# Designing a minibinder against a DUF5678 domain-containing protein

The target was a DUF5678 domain-containing protein from a Dehalococcoidia bacterium, possibly just one domain of it. Its binding site combined a partly hydrophobic helix, the loop following it and neighbouring strands bearing polar and aromatic side chains. All structures and binding effects described here were computed, and none was measured.

Target sequence: MVTRDVSEDLREREEAMATWRWWEEHHEELLKRYPEQYVVINKERQVIASFHCLRDLSKAIEEEGLVFGKDIDTEFITDGRHLRL

Starting binder, 84 residues: MSEILEKFKRFLEELKKEYPDRKELVERIDDAKKFLELFMKQYRDLEDEELYGSVIVTPKSIEMTLTIRGRGRITIFIYIEKKQ

Co-folded model of the target and the binder:
Amino acid sequence: MVTRDVSEDLREREEAMATWRWWEEHHEELLKRYPEQYVVINKERQVIASFHCLRDLSKAIEEEGLVFGKDIDTEFITDGRHLRL
Amino acid sequence: MSEILEKFKRFLEELKKEYPDRKELVERIDDAKKFLELFMKQYRDLEDEELYGSVIVTPKSIEMTLTIRGRGRITIFIYIEKKQ
């Protein structure tokens, strides 16, 4: 009998939180390398692609059949957020 | 269909009305709508309680975030200030 339950859901949530923290911790490095770009990382948090616009990001996701949260996470890298340093 | 998605789509439509003569901005808004549709196709069976959304508006930009609780998020960033 297979029991896939609350433990697996919790691990997925912990990985998502770790990914979010990874984005925050590496923001300055990513800003230097990929300014004003949508950066795509895999589950191992390795950068696999970057795009300057959502049109190209959408196209790539559709062509590769990639799934948010499962295969990739994306973030727009900018110092133009509502908070300025 | 998610209530948050409808709110985001409606927000983008209203934003286009504020800048009817900005063709490049209108194109970026339409690209954002298509991106939202792609994201929601992948998660169309999610319950509303698992989705969180926010919109942060400044004089220069709009940042829209949609989060699936415990799984992932997307961010849409739109510059609205002219770049010459």

The binder began with its second helix lying against the target helix around Leu54 and Ser58 and reaching the target loop at Phe68. Its third strand ran past target Glu75 and Phe76 and made a backbone hydrogen bond to target Tyr38. Each mutant was built on, and compared with, the best design up to that point, called the current lead.

## 1. Ile76Lys/Tyr79Arg

With both swaps in its third strand, the binder was predicted to bind worse, and the starting design remained the lead. Binder Ile76 had rested against target Leu54, whereas lysine formed a salt bridge with target Asp73. Arginine at 79 kept the tyrosine's hydrogen bond to target Thr78 and paired its charge with target Glu36. The binder shifted, and its Thr75 lost a hydrogen bond to target Glu75. The salt bridges may have been poor compensation for lost hydrophobic contact, though neither swap was tested alone.

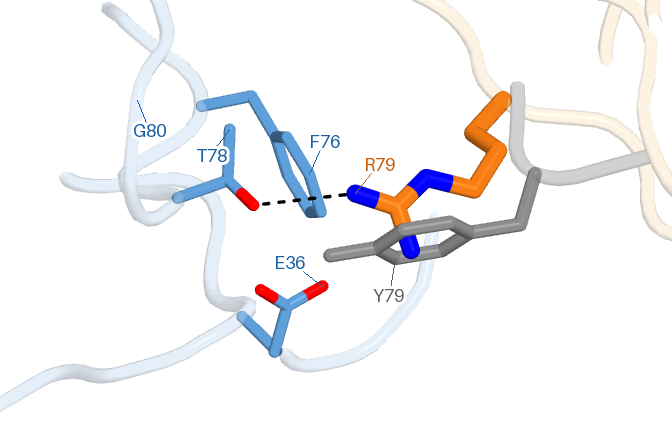
Tyr79Arg near target Glu36, Phe76 and Thr78, with the old side chain in gray, the new one in orange and target residues in blue. Throughout, dashed lines are the polar contacts of just the one model drawn; some don't hold up in repeat predictions, and the text doesn't count them.

## 2. Tyr43Phe/Tyr79Phe

Computed binding went down when these binder tyrosines lost their hydroxyls, so the mutant was dropped. Phenylalanine at 43 still touched target Phe68 but could no longer hydrogen-bond to its backbone. At 79, the ring gave up hydrogen bonds to target Glu36 and Thr78 and lay against target Phe76. Either loss of polar anchoring could have been responsible.

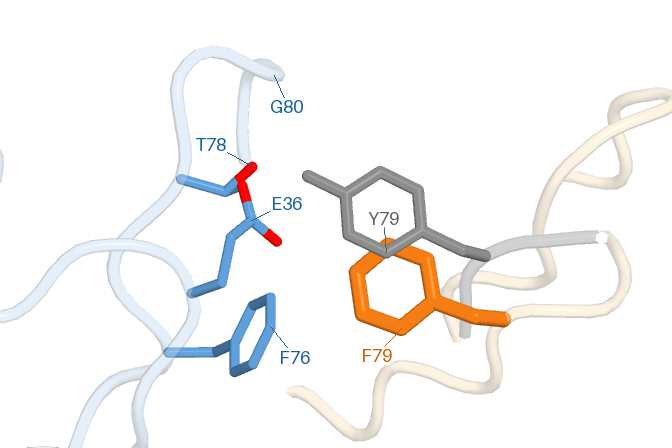
Tyr79Phe beside target Glu36, Phe76 and Thr78.

## 3. Phe35Tyr

This mutant ranked higher and became the current lead. In the binder's second helix, Phe35 had nestled among target Leu54, Leu57 and Phe68. Tyrosine preserved that packing and added a hydrogen bond to target Thr74. The gain probably came from giving the new hydroxyl a partner while the ring still covered the hydrophobic patch.

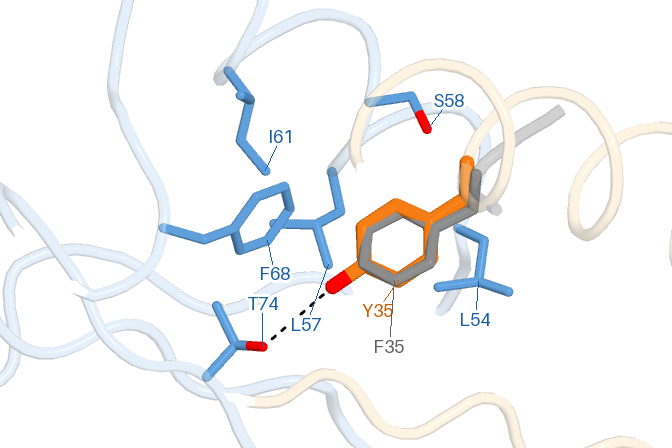
Phe35Tyr among target Leu54, Leu57, Phe68 and Thr74.

## 4. Leu46Ala/Glu49Lys

The pair was predicted to bind better, and both swaps were carried forward. These binder loop positions had no lasting contact with the target before or after, so the contacts did not explain the gain. An effect on loop shape or overall charge was possible, but neither swap could be credited individually.

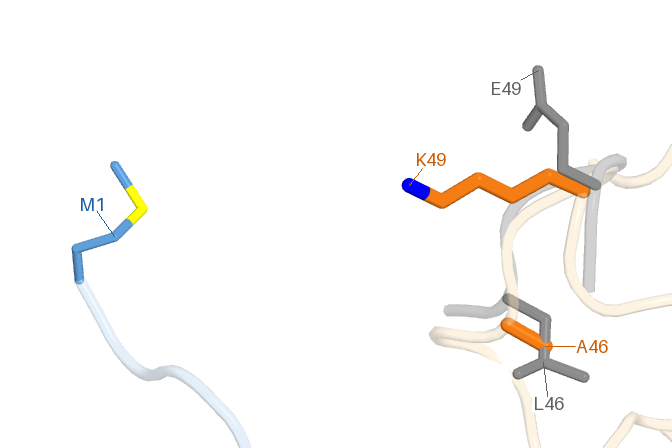
Leu46Ala/Glu49Lys, shown with target Met1.

## 5. Leu38Met

Computed binding was essentially unchanged, and leucine stayed. From the second helix, binder Leu38 touched target Ser58, Ile61, Glu62 and Phe68, and methionine retained all but Phe68. Binder Gln42 and Tyr43 lost their hydrogen bonds to the target loop's backbone, while new contacts formed with target His82 and Leu83. A flexible, nonpolar side chain seemed an adequate substitute here.

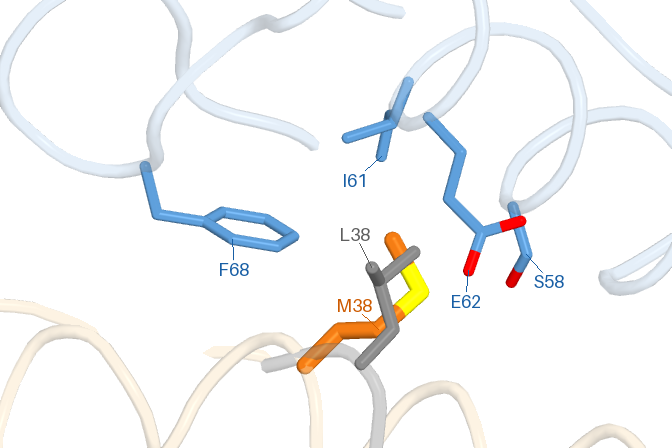
Leu38Met against target Ser58, Ile61, Glu62 and Phe68.

## 6. Tyr35Thr/Arg69Gly

The mutant ranked lower and was set aside. Threonine at binder position 35 touched target Leu54 and hydrogen-bonded to Ser58, but no longer reached Leu57, Phe68 or Thr74. In a binder loop, glycine removed a positive charge from beside target Arg13 and made only glancing contact there. Losing the aromatic ring plausibly outweighed any relief of repulsion, although glycine might also have loosened the loop.

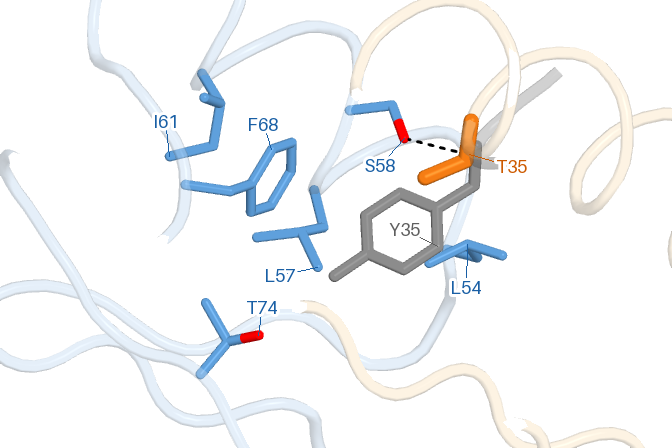
Tyr35Thr with target Leu54, Leu57, Ser58, Phe68 and Thr74.

## 7. Tyr52Phe

This swap in the binder's first strand left the ranking about where it was and was not adopted. Neither ring made persistent contact with the target, so the hydroxyl apparently had little to contribute to the interface.

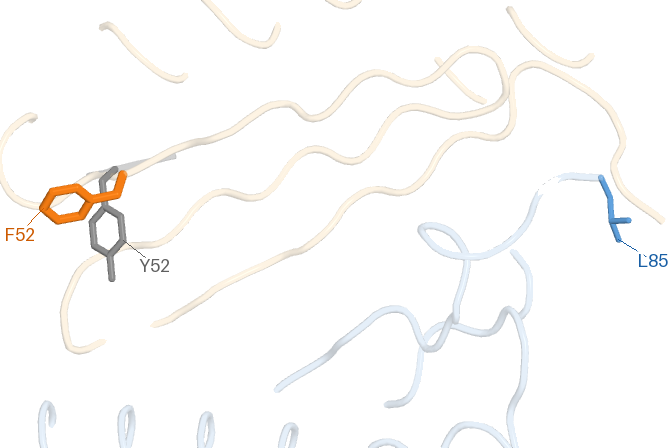
Tyr52Phe, shown with target Leu85.

## 8. Glu63Tyr

The mutant was predicted to bind about as well as the current lead, which was retained. Glu63, in the binder's second strand, had only grazed target Arg81. Tyrosine hydrogen-bonded to target Glu75 and leaned on Leu83, and other binder residues reached the backbone of target His82. Meanwhile, binder Tyr79 lost its hold on target Glu36. The added contacts brought no net benefit.

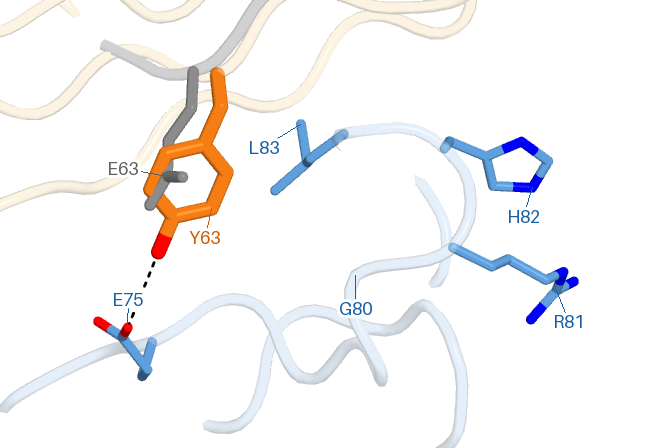
Glu63Tyr near target Glu75, Arg81, His82 and Leu83.

## 9. Leu38Asn

Computed binding fell sharply, and the swap was rejected. Where binder Leu38 had covered target Ser58, Ile61, Glu62 and Phe68, asparagine merely brushed Phe68. The binder moved, its Gln42 and Tyr43 let go of the target loop's backbone, and its Arg69 and Arg71 engaged target Arg13 and Glu12, respectively. A short polar side chain was probably unable to replace leucine's hydrophobic packing.

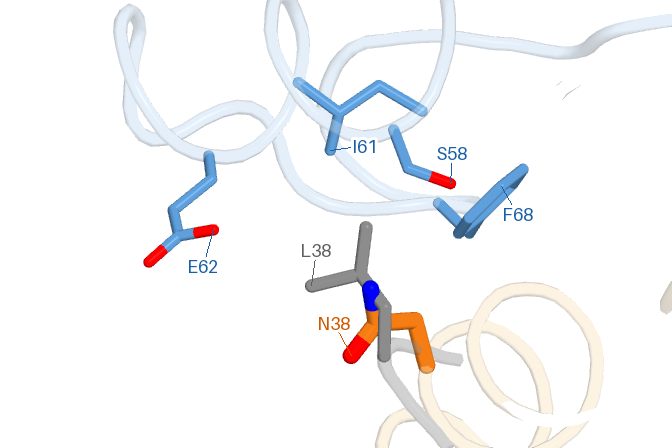
Leu38Asn facing target Ser58, Ile61, Glu62 and Phe68.

## 10. Leu38Tyr

Tyrosine at this binder position ranked far lower than leucine and was discarded. It kept contact with target Ile61, Glu62 and Phe68, lost Ser58 and hydrogen-bonded to the backbone of target Leu66. Binder Gln42 and Tyr43 again lost their bonds to the target loop. Methionine had shed those bonds without penalty, so their loss was unlikely to be the whole explanation. The rigid ring may simply have been too bulky.

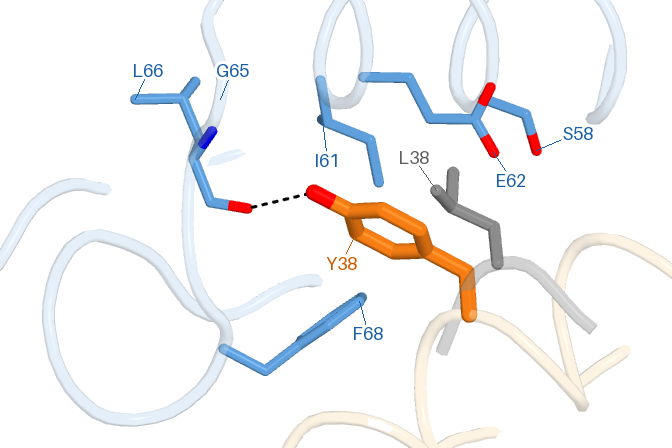
Leu38Tyr beside target Ile61, Glu62, Leu66 and Phe68.

## 11. Leu38Ile

The ranking hardly moved, so the current lead kept its leucine. Isoleucine touched target Ser58 and Glu62 but not Ile61 or Phe68, and nearby binder Lys34 gained a salt bridge to target Glu62. Together with methionine, this suggested that the position tolerated different shapes if the side chain was aliphatic and about leucine's size.

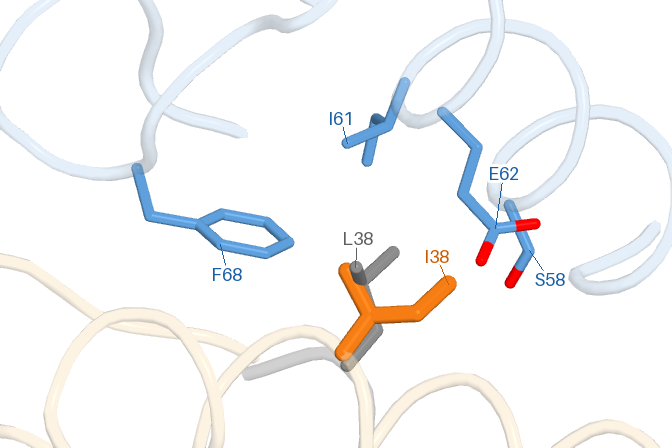
Leu38Ile with target Ser58, Ile61, Glu62 and Phe68.

## 12. Gly72Ala

Computed binding went up, and this mutant took over as the current lead. Gly72, in the binder's third strand, had made only faint contact with target Gly69. Alanine's methyl group reached target Phe68, joining the binder side chains already gathered around that ring. It likely filled a small hydrophobic gap, and may also have stiffened the backbone.

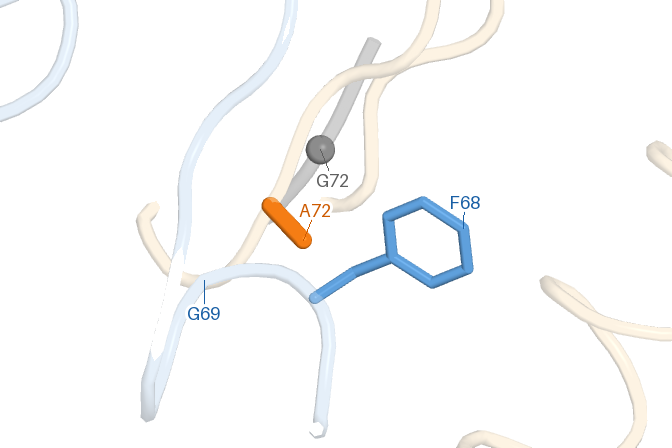
Gly72Ala next to target Phe68 and Gly69.

## 13. Leu38Asn

Repeated on the lead that now carried Ala72, this swap was predicted to bind worse and was not kept. Asparagine hydrogen-bonded to target Glu62 but abandoned leucine's packing against target Ser58, Ile61, Glu62 and Phe68. The penalty was smaller than before, yet a polar contact still appeared unable to stand in for nonpolar bulk.

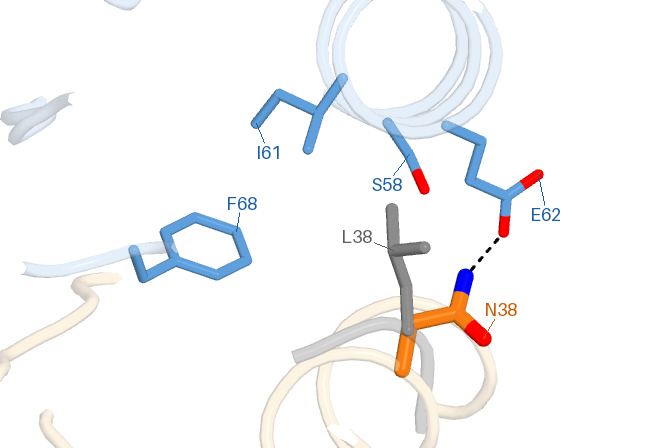
Leu38Asn near target Ser58, Ile61, Glu62 and Phe68.

## 14. Lys34Asn

There was no appreciable change in computed binding, and lysine remained. Although position 34 lay in the binder's second helix, neither side chain engaged the target consistently, which probably accounted for the indifference. Elsewhere, binder Tyr79 slipped off target Phe76.

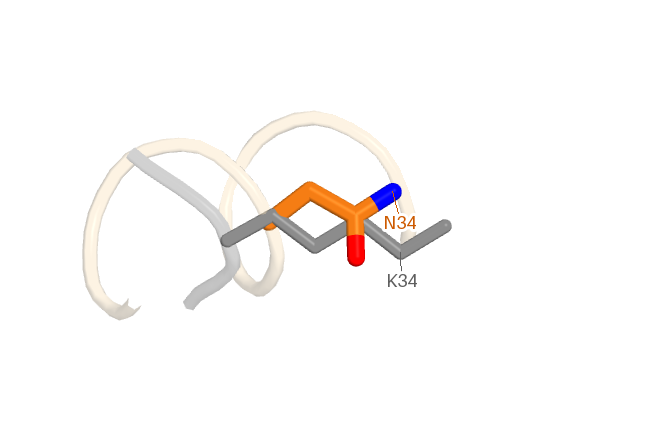
Lys34Asn on the binder, with no target residue near enough to be drawn.

## 15. Tyr79Ala

The mutant ranked level with the current lead and was not taken forward. Binder Tyr79 had hydrogen-bonded to target Glu36 and Thr78 and lain against Glu36 and Phe76, and alanine kept none of this. The salt bridge from binder Glu63 to target Arg81 disappeared too. These interactions therefore looked dispensable. That pointed toward Ile76Lys and Tyr43Phe as the costly swaps in the first two mutants, though those were built on an earlier lead.

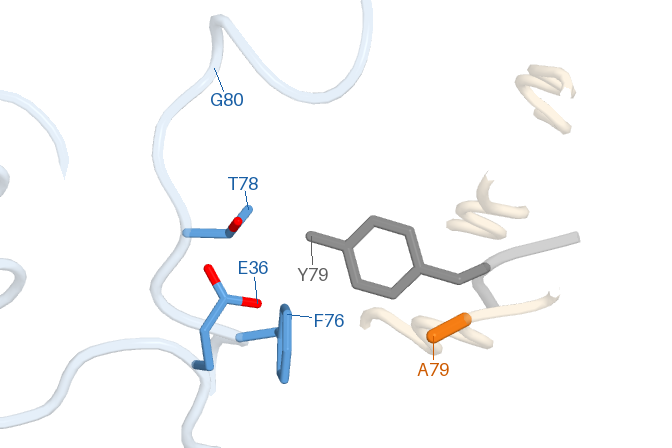
Tyr79Ala opposite target Glu36, Phe76 and Thr78.

## 16. Arg69Lys

Predicted binding held steady, and the swap was not retained. Arg69 in the binder loop had rested against target Glu12, while lysine kept the charge but found no stable partner. That contact seemed to matter little.

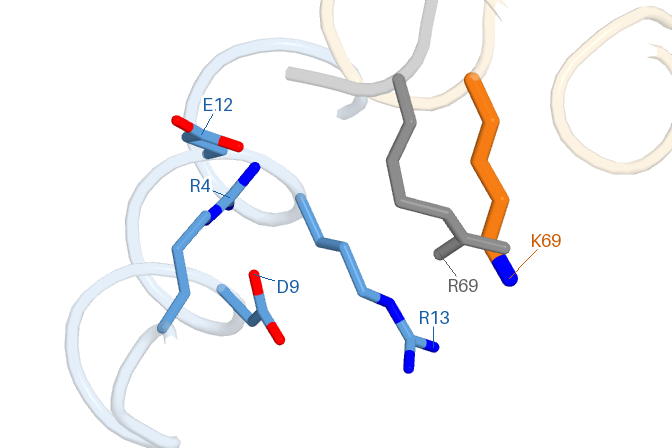
Arg69Lys near target Asp9, Glu12 and Arg13.

## 17. Tyr35Glu/Ile74Thr

This mutant ranked far lower, leaving the current lead in place. No reliable binding arrangement was predicted, so its contacts could not be read. Binder Tyr35 had covered target Leu54, Leu57 and Phe68 and hydrogen-bonded to Thr74, and binder Ile74 had also touched Phe68. Bringing a charge and a small polar group to this hydrophobic patch plausibly disrupted it, but the blame could not be divided.

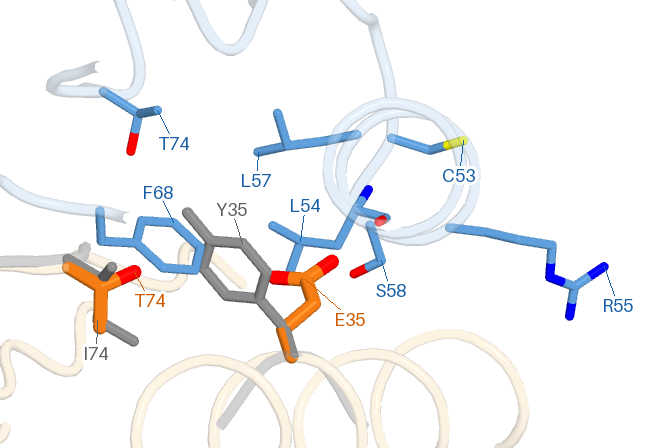
Tyr35Glu/Ile74Thr laid onto the earlier design's pose, with target Leu54, Leu57, Phe68 and Thr74.

## 18. Ile74Val/Tyr79Gln

The pair was predicted to bind much like the current lead and did not replace it. Valine at binder position 74 maintained isoleucine's contact with target Phe68. Glutamine at 79 lost the tyrosine's contacts with target Glu36, Phe76 and Thr78. The result was consistent with a smaller hydrophobe sufficing at 74 and with position 79 contributing little.

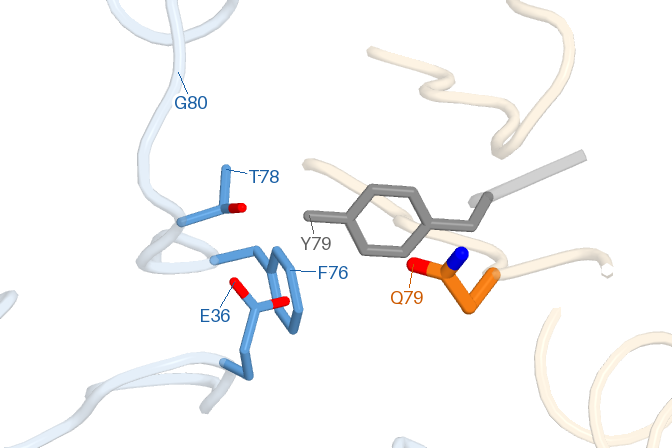
Tyr79Gln beside target Glu36, Phe76 and Thr78.

## The final design and what the target wants

The best design was mutant 12, carrying Phe35Tyr/Leu46Ala/Glu49Lys/Gly72Ala. It ranked far higher than the starting binder, and its interface was predicted with confidence.

Final sequence: MSEILEKFKRFLEELKKEYPDRKELVERIDDAKKYLELFMKQYRDAEDKELYGSVIVTPKSIEMTLTIRGRARITIFIYIEKKQ

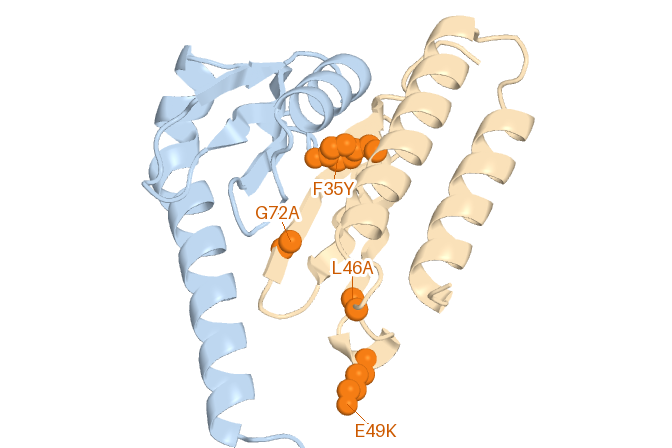
The whole final complex, with the target in pale blue, the binder in pale orange and side chains that differ from the start as orange spheres.

Above all, the predictions favored close packing around target Phe68 and the adjoining helix face at Leu54, Leu57 and Ile61. On the binder, that meant tyrosine at 35, with its hydroxyl reaching target Thr74, a medium-sized aliphatic residue at 38 (leucine, methionine or isoleucine), and alanine rather than glycine at 72. Evidence from paired swaps also supported isoleucine or valine at 74, a hydrophobe at 76, and tyrosine at 43 to bond with the target loop's backbone. Binder Asp31, Phe39, Gln42 and Phe77 contacted the target too but were never varied. Ala46 and Lys49 helped as a pair, for reasons the contacts did not reveal.

Binder positions 34, 52, 63, 69 and 79 each accepted a substitution with little effect, and extra polar contacts at the periphery did not by themselves improve predicted binding. The predictions argued against asparagine or a bulky tyrosine at 38 and, from paired swaps only, against small polar or charged side chains at 35, 74 and 76, where the binder met the target's hydrophobic patch.